# A nanobody against a Methylobacillus phosphatase-like domain

The target, from a Methylobacillus beta-lactamase hydrolase-like protein: MTLTTNTFSDKFSSCPQLTVEQVADAAAAGFKTIINNRPDGEGGAEQPRSEDIRQAAEAHGLRYVHIPVVPGQMTPAQVEELAALLPSLPTPILGFCKLGTRAVNIYQQALARSPQS

The starting nanobody: QVQLVESGGGSVQAGGSLRLSCAASGTKLIILAAGWFRQAPGKEREGVAALISFFGITYYADSVKGRFTVSLDNAKNTVYLQMNSLKPEDTALYYCAASFWVDTPNPFIGNFDYWGQGTQVTVSA

In silico complex, binder last:
């Protein structure tokens, strides 16, 4: 399997839904953190569960964060949760949801609220 | 405070070229959508070119297709408009607009969050 990503900076890229097998590709590409913004069950039985992706990420030494965002219903609390985590997350980060759009939007909002230098 | 700063405008003879630049400053946010708009005296502002970085999609007004190219340099957080084969009808005040959100596929219809002050392009016959 190949991993296709959208790169936005040296710290952040996004992609569509990862498979469990693609986690190894993400590690090989040099990502240090995976952020999952997709609620479990959204894509039915074919969608990998967050827990299965977490186990694969941790087996490859990656940090894993799950902040599920329902389409069109991103909340300030979700943004603040990510903003609080960002200073401690190793980069580069790979964020995903169904298409990657939620992942990049929450990342940008969290960056806007982060007081980092 | 986020600012969009246009540059590269000026006067040129018909058939010539200009490259407009639009740099985002005062932010660590990355431009995800951008557009160029223009307004000639006595006319309504019109969309000229736009891009949606996430989808790799560009849009061009029919009057500029094949002559103008919009692009984005993520490292400099700067949007460009390369204008070739310029015509007197291209004379206008050119505005840059940008968004830090993934927007709809047709940004000419959507609202942009930030706008520049404009740069004049004048094309003489």
């Amino acid at each position: 399997m190949t991993l296709t990503t959208n790169t936005f900076s040296d710290k952040f890229s996004s992609c569509p839904q990862l498979t469990v097998e693609q986690v190894a590709d993400a590690a090989a590409a040099g990502f240090k953190t995976i952020i999952n913004n997709r609620p479990d069950g959204e894509g039915g039985a074919e969608q990998p569960r967050s827990e299965d992706i977490r186990q694969a990420a941790e087996a490859h030494g990656l940090r894993y964060v799950h902040i599920p965002v329902v389409p069109g219903q991103m909340t300030p609390a979700q943004v603040e949760e990510l903003a609080a985590l960002l200073p401690s997350l190793p980069t580069p980060i790979l964020g995903f949801c169904k298409l990657g759009t939620r992942a990049v939007n929450i990342y940008q909002q969290a960056l806007a609220r982060s007081p980092q230098s | 405070q986020v600012q969009l700063v246009e540059s590269g405008g000026g006067s040129v003879q018909a058939g010539g070229s200009l490259r407009l630049s639009c740099a985002a400053s005062g932010t660590k946010l990355i431009i995800l959508a951008a557009g160029w708009f223009r307004q000639a005296p006595g006319k309504e502002r019109e969309g000229v070119a736009a891009l949606i970085s996430f989808f790799g999609i560009t849009y061009y007004a029919d009057s500029v297709k094949g002559r103008f190219t919009v692009s984005l340099d993520n490292a400099k957080n700067t949007v460009y408009l390369q204008m070739n084969s310029l015509k007197p009808e291209d004379t206008a005040l050119y505005y840059c607009a940008a968004s830090f959100w993934v927007d709809t596929p047709n940004p000419f219809i959507g609202n942009f969050d930030y706008w520049g002050q404009g740069t004049q392009v004048t094309v003489s016959a």

The site combined a helical face of the target (T101, V104, N105, Q108, Q109, A112), the adjoining loop (L99, G100) and strand residues N6, T7, F8 and S14. At the start, the binder's CDR1 lay across F8 and the helix, CDR2 met the strand, loop and helix through F54, and CDR3 rested on the helix through W101 and V102.

Numbering is sequential along each chain, not by an antibody scheme, and mutations always refer to the binder. All structures and changes in binding were computed, not measured.

## CDR2 and the flanking helix contacts

Round 1 introduced I30Q/F54E, and predicted affinity decreased sharply. Binder I30 had packed against target F8, while F54 covered F8, L99, G100, T101 and V104. The variant could not be placed reliably. Polar groups probably suited this largely nonpolar patch poorly, though either mutation could have been responsible.

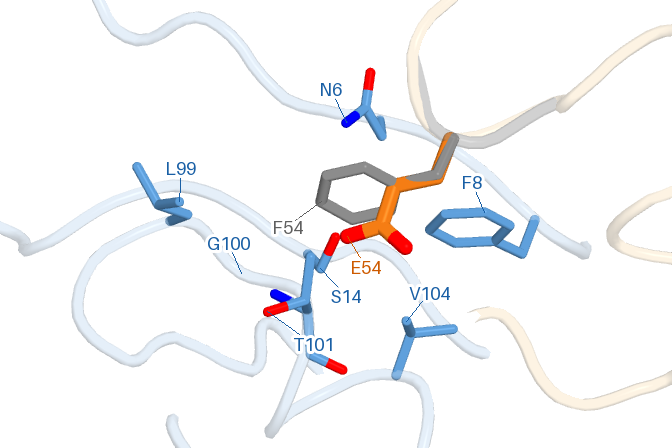
F54E overlaid on the earlier pose near target F8, L99 and V104, with the old side chain gray, the new one orange and target residues blue. Each close-up shows one of several predicted models, with close polar atoms joined by dashes; the discussion ignores those that don't recur across predictions.

With L29G/V102T in round 2, predicted affinity decreased steeply, and no dependable pose emerged. Binder L29 had lain against target Q108, L111 and A112, and V102 against T101. Glycine removes a side chain and loosens the backbone, while threonine swaps a methyl for a hydroxyl, so both plausibly eroded packing along the helix.

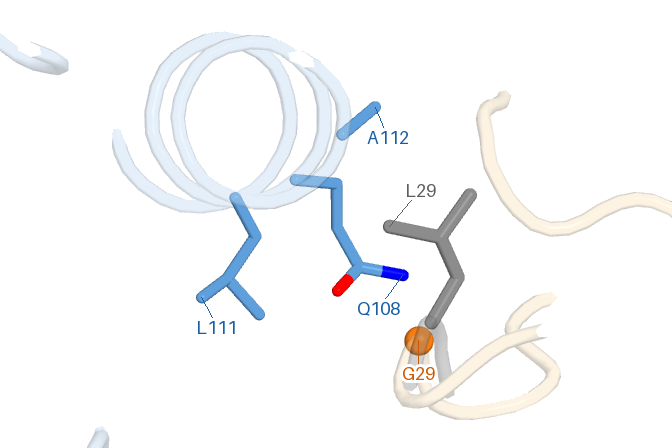
L29G overlaid on the earlier pose beside target Q108, L111 and A112.

Round 3 tested F54W alone, which decreased predicted affinity. The phenylalanine had sat between the target's F8 and V104, its backbone hydrogen-bonded to N6. Tryptophan left the binding mode uncertain, perhaps because its larger ring was hard to accommodate. The starting design remained the current lead.

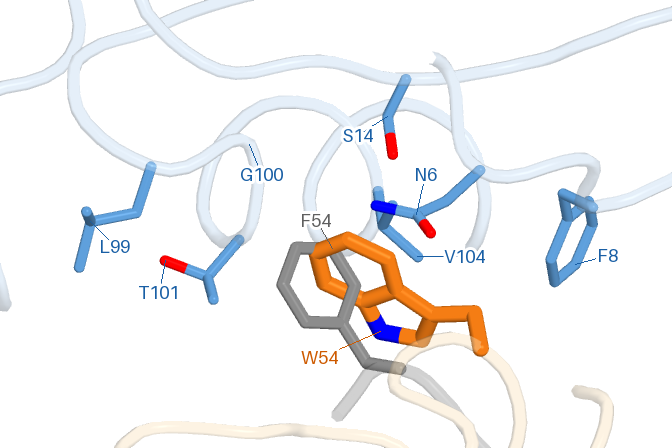
F54W among target N6, F8, T101 and V104.

## The loop and helix around target T101

P105L, in round 4, greatly increased predicted affinity and became the current lead. The CDR3 proline had made no lasting contact, whereas leucine packed against target L99 and T101. The pose also shifted: binder F55 gained target G100 and V104, and W101 reached M74, while L29 left A112, L32 left F8 and F54 left G100. The gain probably reflected both the new hydrophobic contact and this reseating.

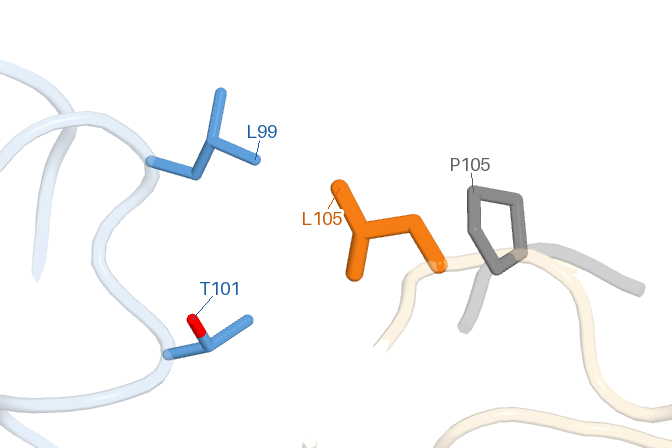
P105L beside target L99 and T101, with the old binder overlaid on the new pose.

Predicted affinity decreased with F55M in round 5. The binder's ring had covered target G100, T101 and V104, but methionine only grazed N6 and L99, and binder L105 lost T101. Glycine leaves its backbone exposed, which may favor a broad, flat ring over a flexible chain.

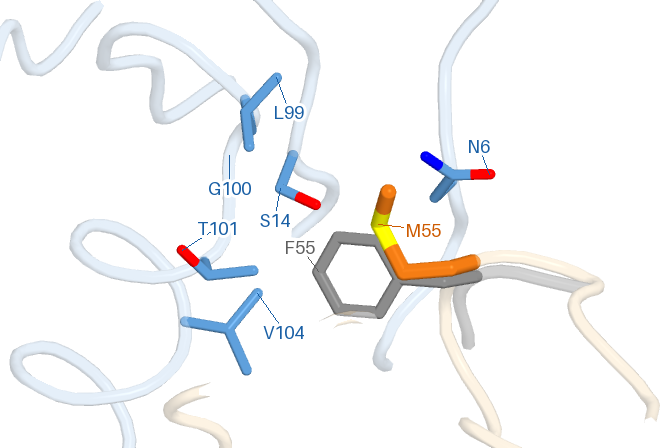
F55M near target N6, L99, G100, T101 and V104.

Round 6 combined F55S/F100Y/V102T, giving a large decrease in predicted affinity and no trustworthy pose. Serine was presumably too small to replace F55 over target G100 and V104. However, the other mutations altered residues whose backbones had bonded to target Q108 and N105, so the cause could not be isolated.

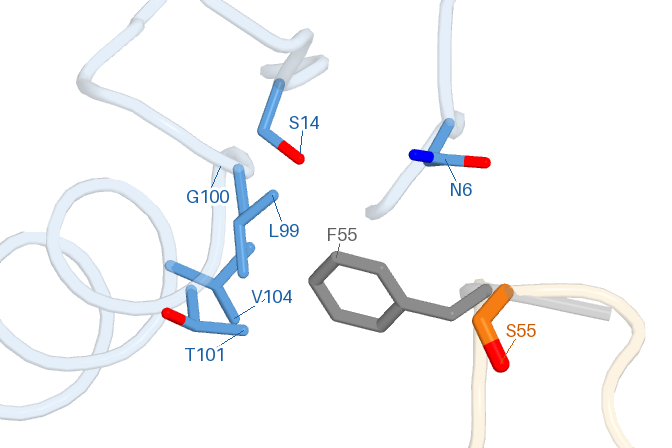
F55S overlaid on the earlier pose by target G100, T101 and V104.

## The strand around target F8 and the neighboring helix

In round 7, I30R/F54W decreased predicted affinity. Binder R30 kept the backbone hydrogen bond to target Q108, packed on F8 and bonded to the F8 backbone. W54 traded F8 for N6, T101 and V104, while binder F55 lost G100 and V104, and L105 lost T101. The tryptophan may have crowded its neighbors out.

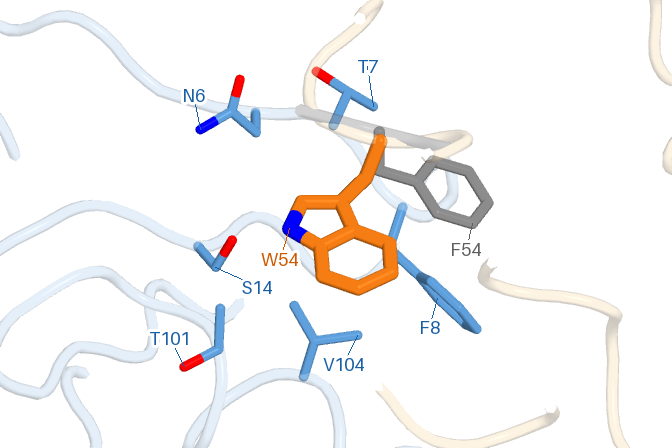
F54W with target N6, F8, T101 and V104.

Round 8 brought F54I/W101K/D103N, and predicted affinity increased, making this the current lead. Where binder F54 had packed only on target F8, isoleucine met T7, F8 and V104, and L32 regained F8. Binder K101 kept target N105 but gave up M74 and Q109, and position 103 still only brushed N105. A compact branched residue may have fitted the strand better, but the shift toward positive charge could also have contributed.

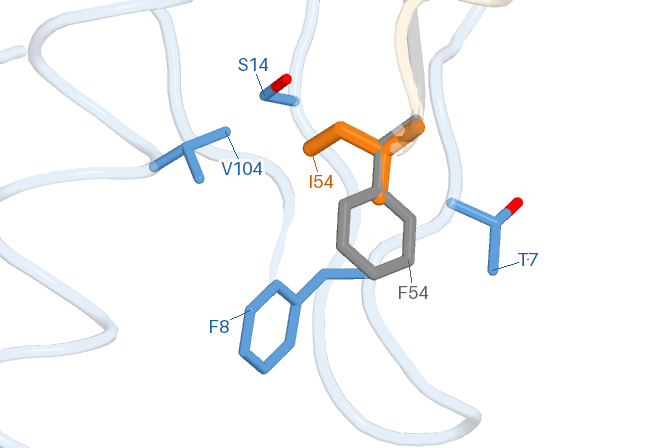
F54I against target T7, F8 and V104.

## The surface around target G100

F55M, made on this new lead in round 9, decreased predicted affinity. Binder F55 had packed against target N6, G100, T101 and V104, whereas methionine merely skimmed N6, L99 and T101. Binder I54 also slipped from T7 to N6. The same result in a second background suggested that hydrophobicity alone was insufficient here.

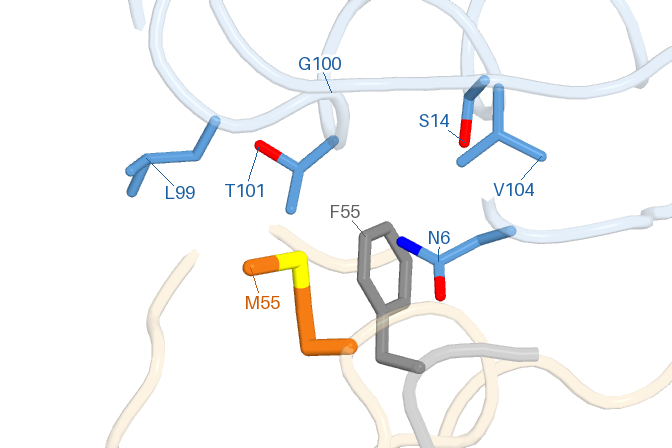
F55M beside target N6, L99, G100, T101 and V104.

For K28E/F55H in round 10, the decrease in predicted affinity was large. Binder H55 hydrogen-bonded to target T101 but lost the phenylalanine's packing, and the backbone bond from binder F100 to Q108 disappeared. Position 28 hardly touched the helix before or after. A polar ring seemed a poor substitute, although the charge reversal may also have mattered.

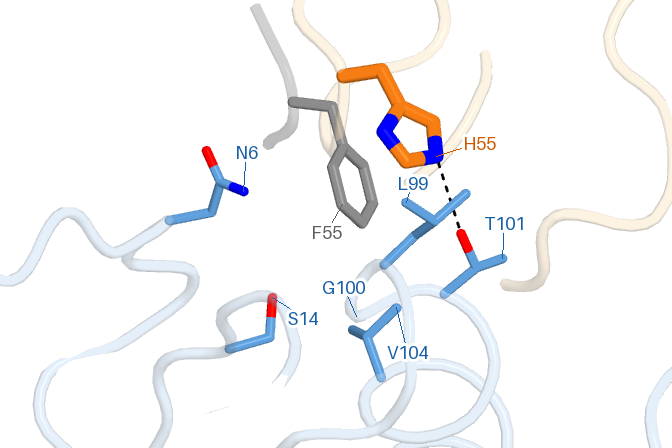
F55H near target G100, T101 and V104.

## The strand and the helix around target Q108

Round 11 paired I54L/F100Y, and predicted affinity decreased. Binder L54 retained target F8 and V104 but lost T7, and L32 came off F8. Y100 preserved the backbone bond to Q108. Leucine branches farther from the backbone than isoleucine and may have fitted less snugly, though an effect of the tyrosine could not be excluded.

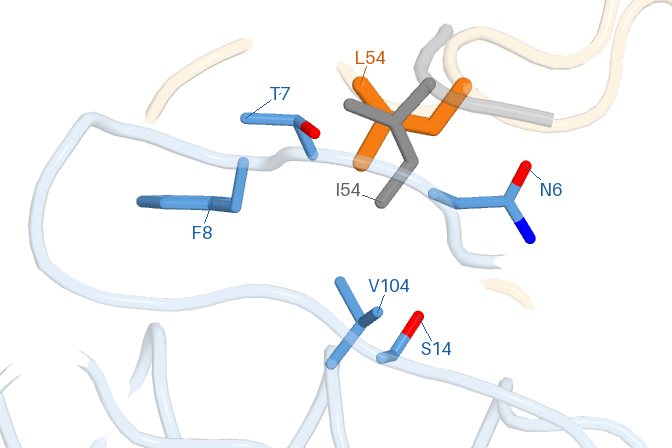
I54L next to target T7, F8 and V104.

L29N/F100H/K101S followed in round 12, where predicted affinity decreased heavily and the complex could not be modelled with confidence. Binder L29 had packed on target Q108, F100 had bonded to it through the backbone, and K101 had lain against N105. Even these polar helix residues may prefer partners with ample nonpolar surface.

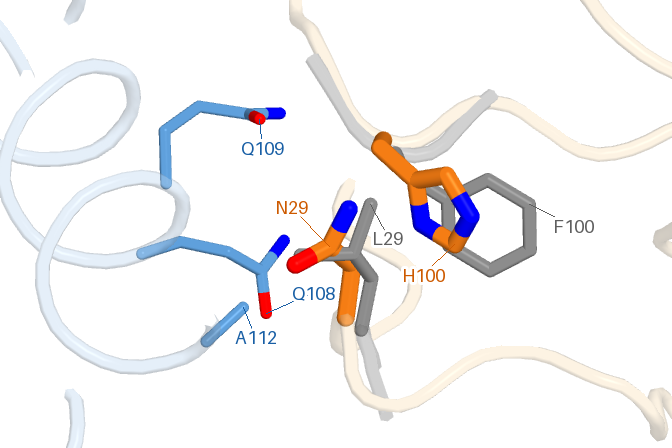
L29N and F100H overlaid on the earlier pose near target Q108, Q109 and A112.

## The interface from target F8 to T101

Round 13 made I30R/L105P, which decreased predicted affinity. Binder R30 added a hydrogen bond to the target's F8 backbone while keeping isoleucine's contacts. Proline, however, lost T101, and binder F55 came away from G100 and V104. This mirrored round 4, suggesting that L105 helped seat F55.

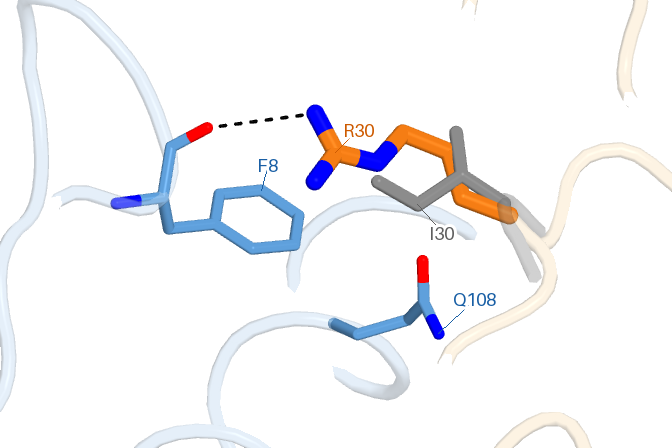
I30R with target F8 and Q108.

A steep decrease in predicted affinity accompanied K28T/N103D/L105D in round 14, with no credible pose. Binder positions 28 and 103 had made only glancing contacts, but L105 had packed on target T101. Aspartate there would be costly to bury, and all three mutations made the binder more negative, so either effect might have been at work.

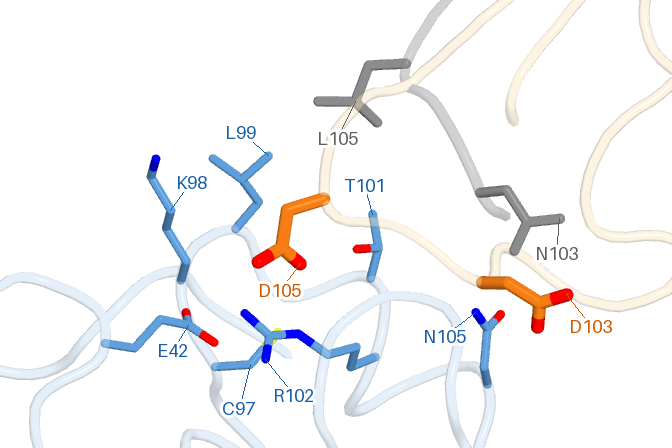
L105D and N103D overlaid on the earlier pose near target L99, T101, R102 and N105.

In round 15, F55L/L105Y decreased predicted affinity substantially. Binder L55 kept only target T101, and Y105 gave up that residue without finding a stable partner. Binder I54 moved from T7 and F8 toward N6 and T101. A smaller residue at 55 and a bulkier one at 105 apparently could not reproduce the earlier fit.

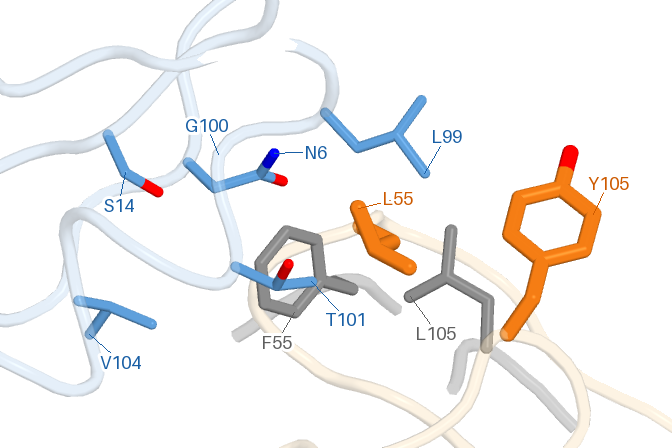
F55L and L105Y around target L99, G100, T101 and V104.

## Target strand residues N6 to F8

Round 16 tested I54W, and predicted affinity decreased markedly. Tryptophan kept target T7 and F8 and added a hydrogen bond to the T7 backbone, but lost V104, while binder L32 left F8. The contacts alone hardly explained so large a drop, though excess bulk would fit the earlier tryptophan results.

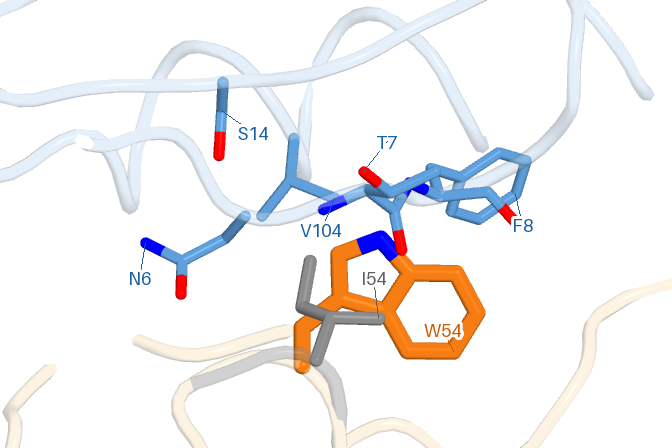
I54W beside target T7, F8 and V104.

With I30R/I54V in round 17, predicted affinity increased, and the variant became the current lead. Binder R30 added its hydrogen bond to the target's F8 backbone, retaining the F8 packing and the bond to Q108. V54 kept F8 and exchanged T7 and V104 for N6, while binder L32 moved from F8 to Q108. Arginine's earlier partner mutations may have masked a benefit, but neither change was tested alone.

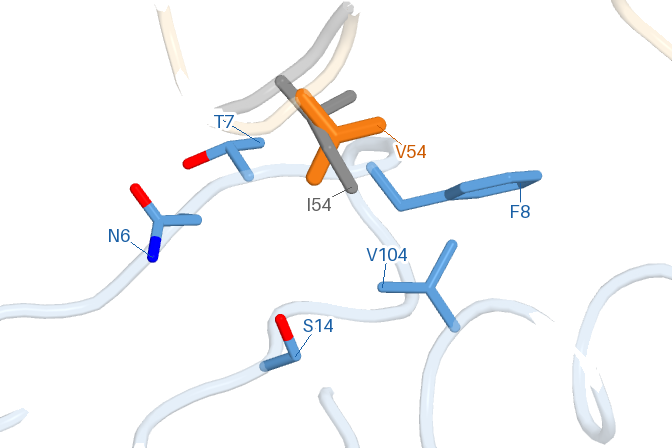
I54V among target N6, T7, F8 and V104.

## What the target wants

The round 17 design was the best overall, with a confidently modelled interface and a far higher predicted affinity than the start. It carried I30R/F54V/W101K/D103N/P105L.

Its sequence: QVQLVESGGGSVQAGGSLRLSCAASGTKLRILAAGWFRQAPGKEREGVAALISVFGITYYADSVKGRFTVSLDNAKNTVYLQMNSLKPEDTALYYCAASFKVNTLNPFIGNFDYWGQGTQVTVSA

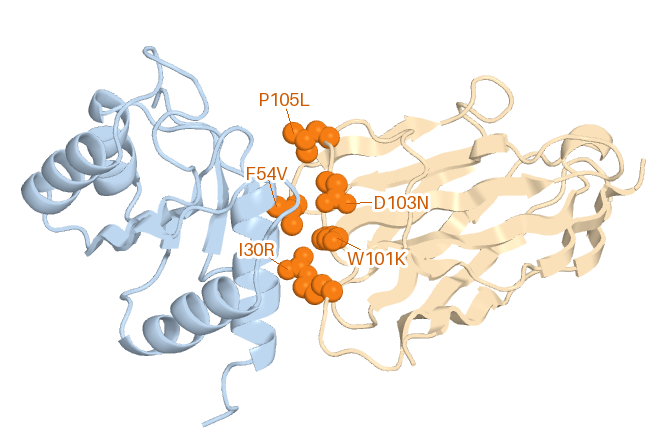
The whole final complex, with the target pale blue, the binder pale orange and side chains that differ from the start as orange spheres.

The predictions favor phenylalanine at binder position 55, covering target N6, G100, T101 and V104, and leucine at 105, against L99 and T101. These had the clearest support, from single mutations. At 54 they favor a compact, β-branched hydrophobic residue beside target F8, and at 30 they accommodate an arginine that reaches the F8 backbone, although both preferences came from combined mutations.

Along the helix, the favored design packs binder L29 and L32 on target Q108, K101 against N105, and V102 against T101. The backbones of binder R30 and F100 hydrogen-bond to Q108, and that of V102 to N105.

The predictions argue against tryptophan at 54, any tested replacement of F55, and a return to proline at 105. Less directly, they disfavor acidic substitutions and small or polar residues at 29 and 102. New hydrogen bonds did not appear to compensate when the nonpolar packing was disturbed.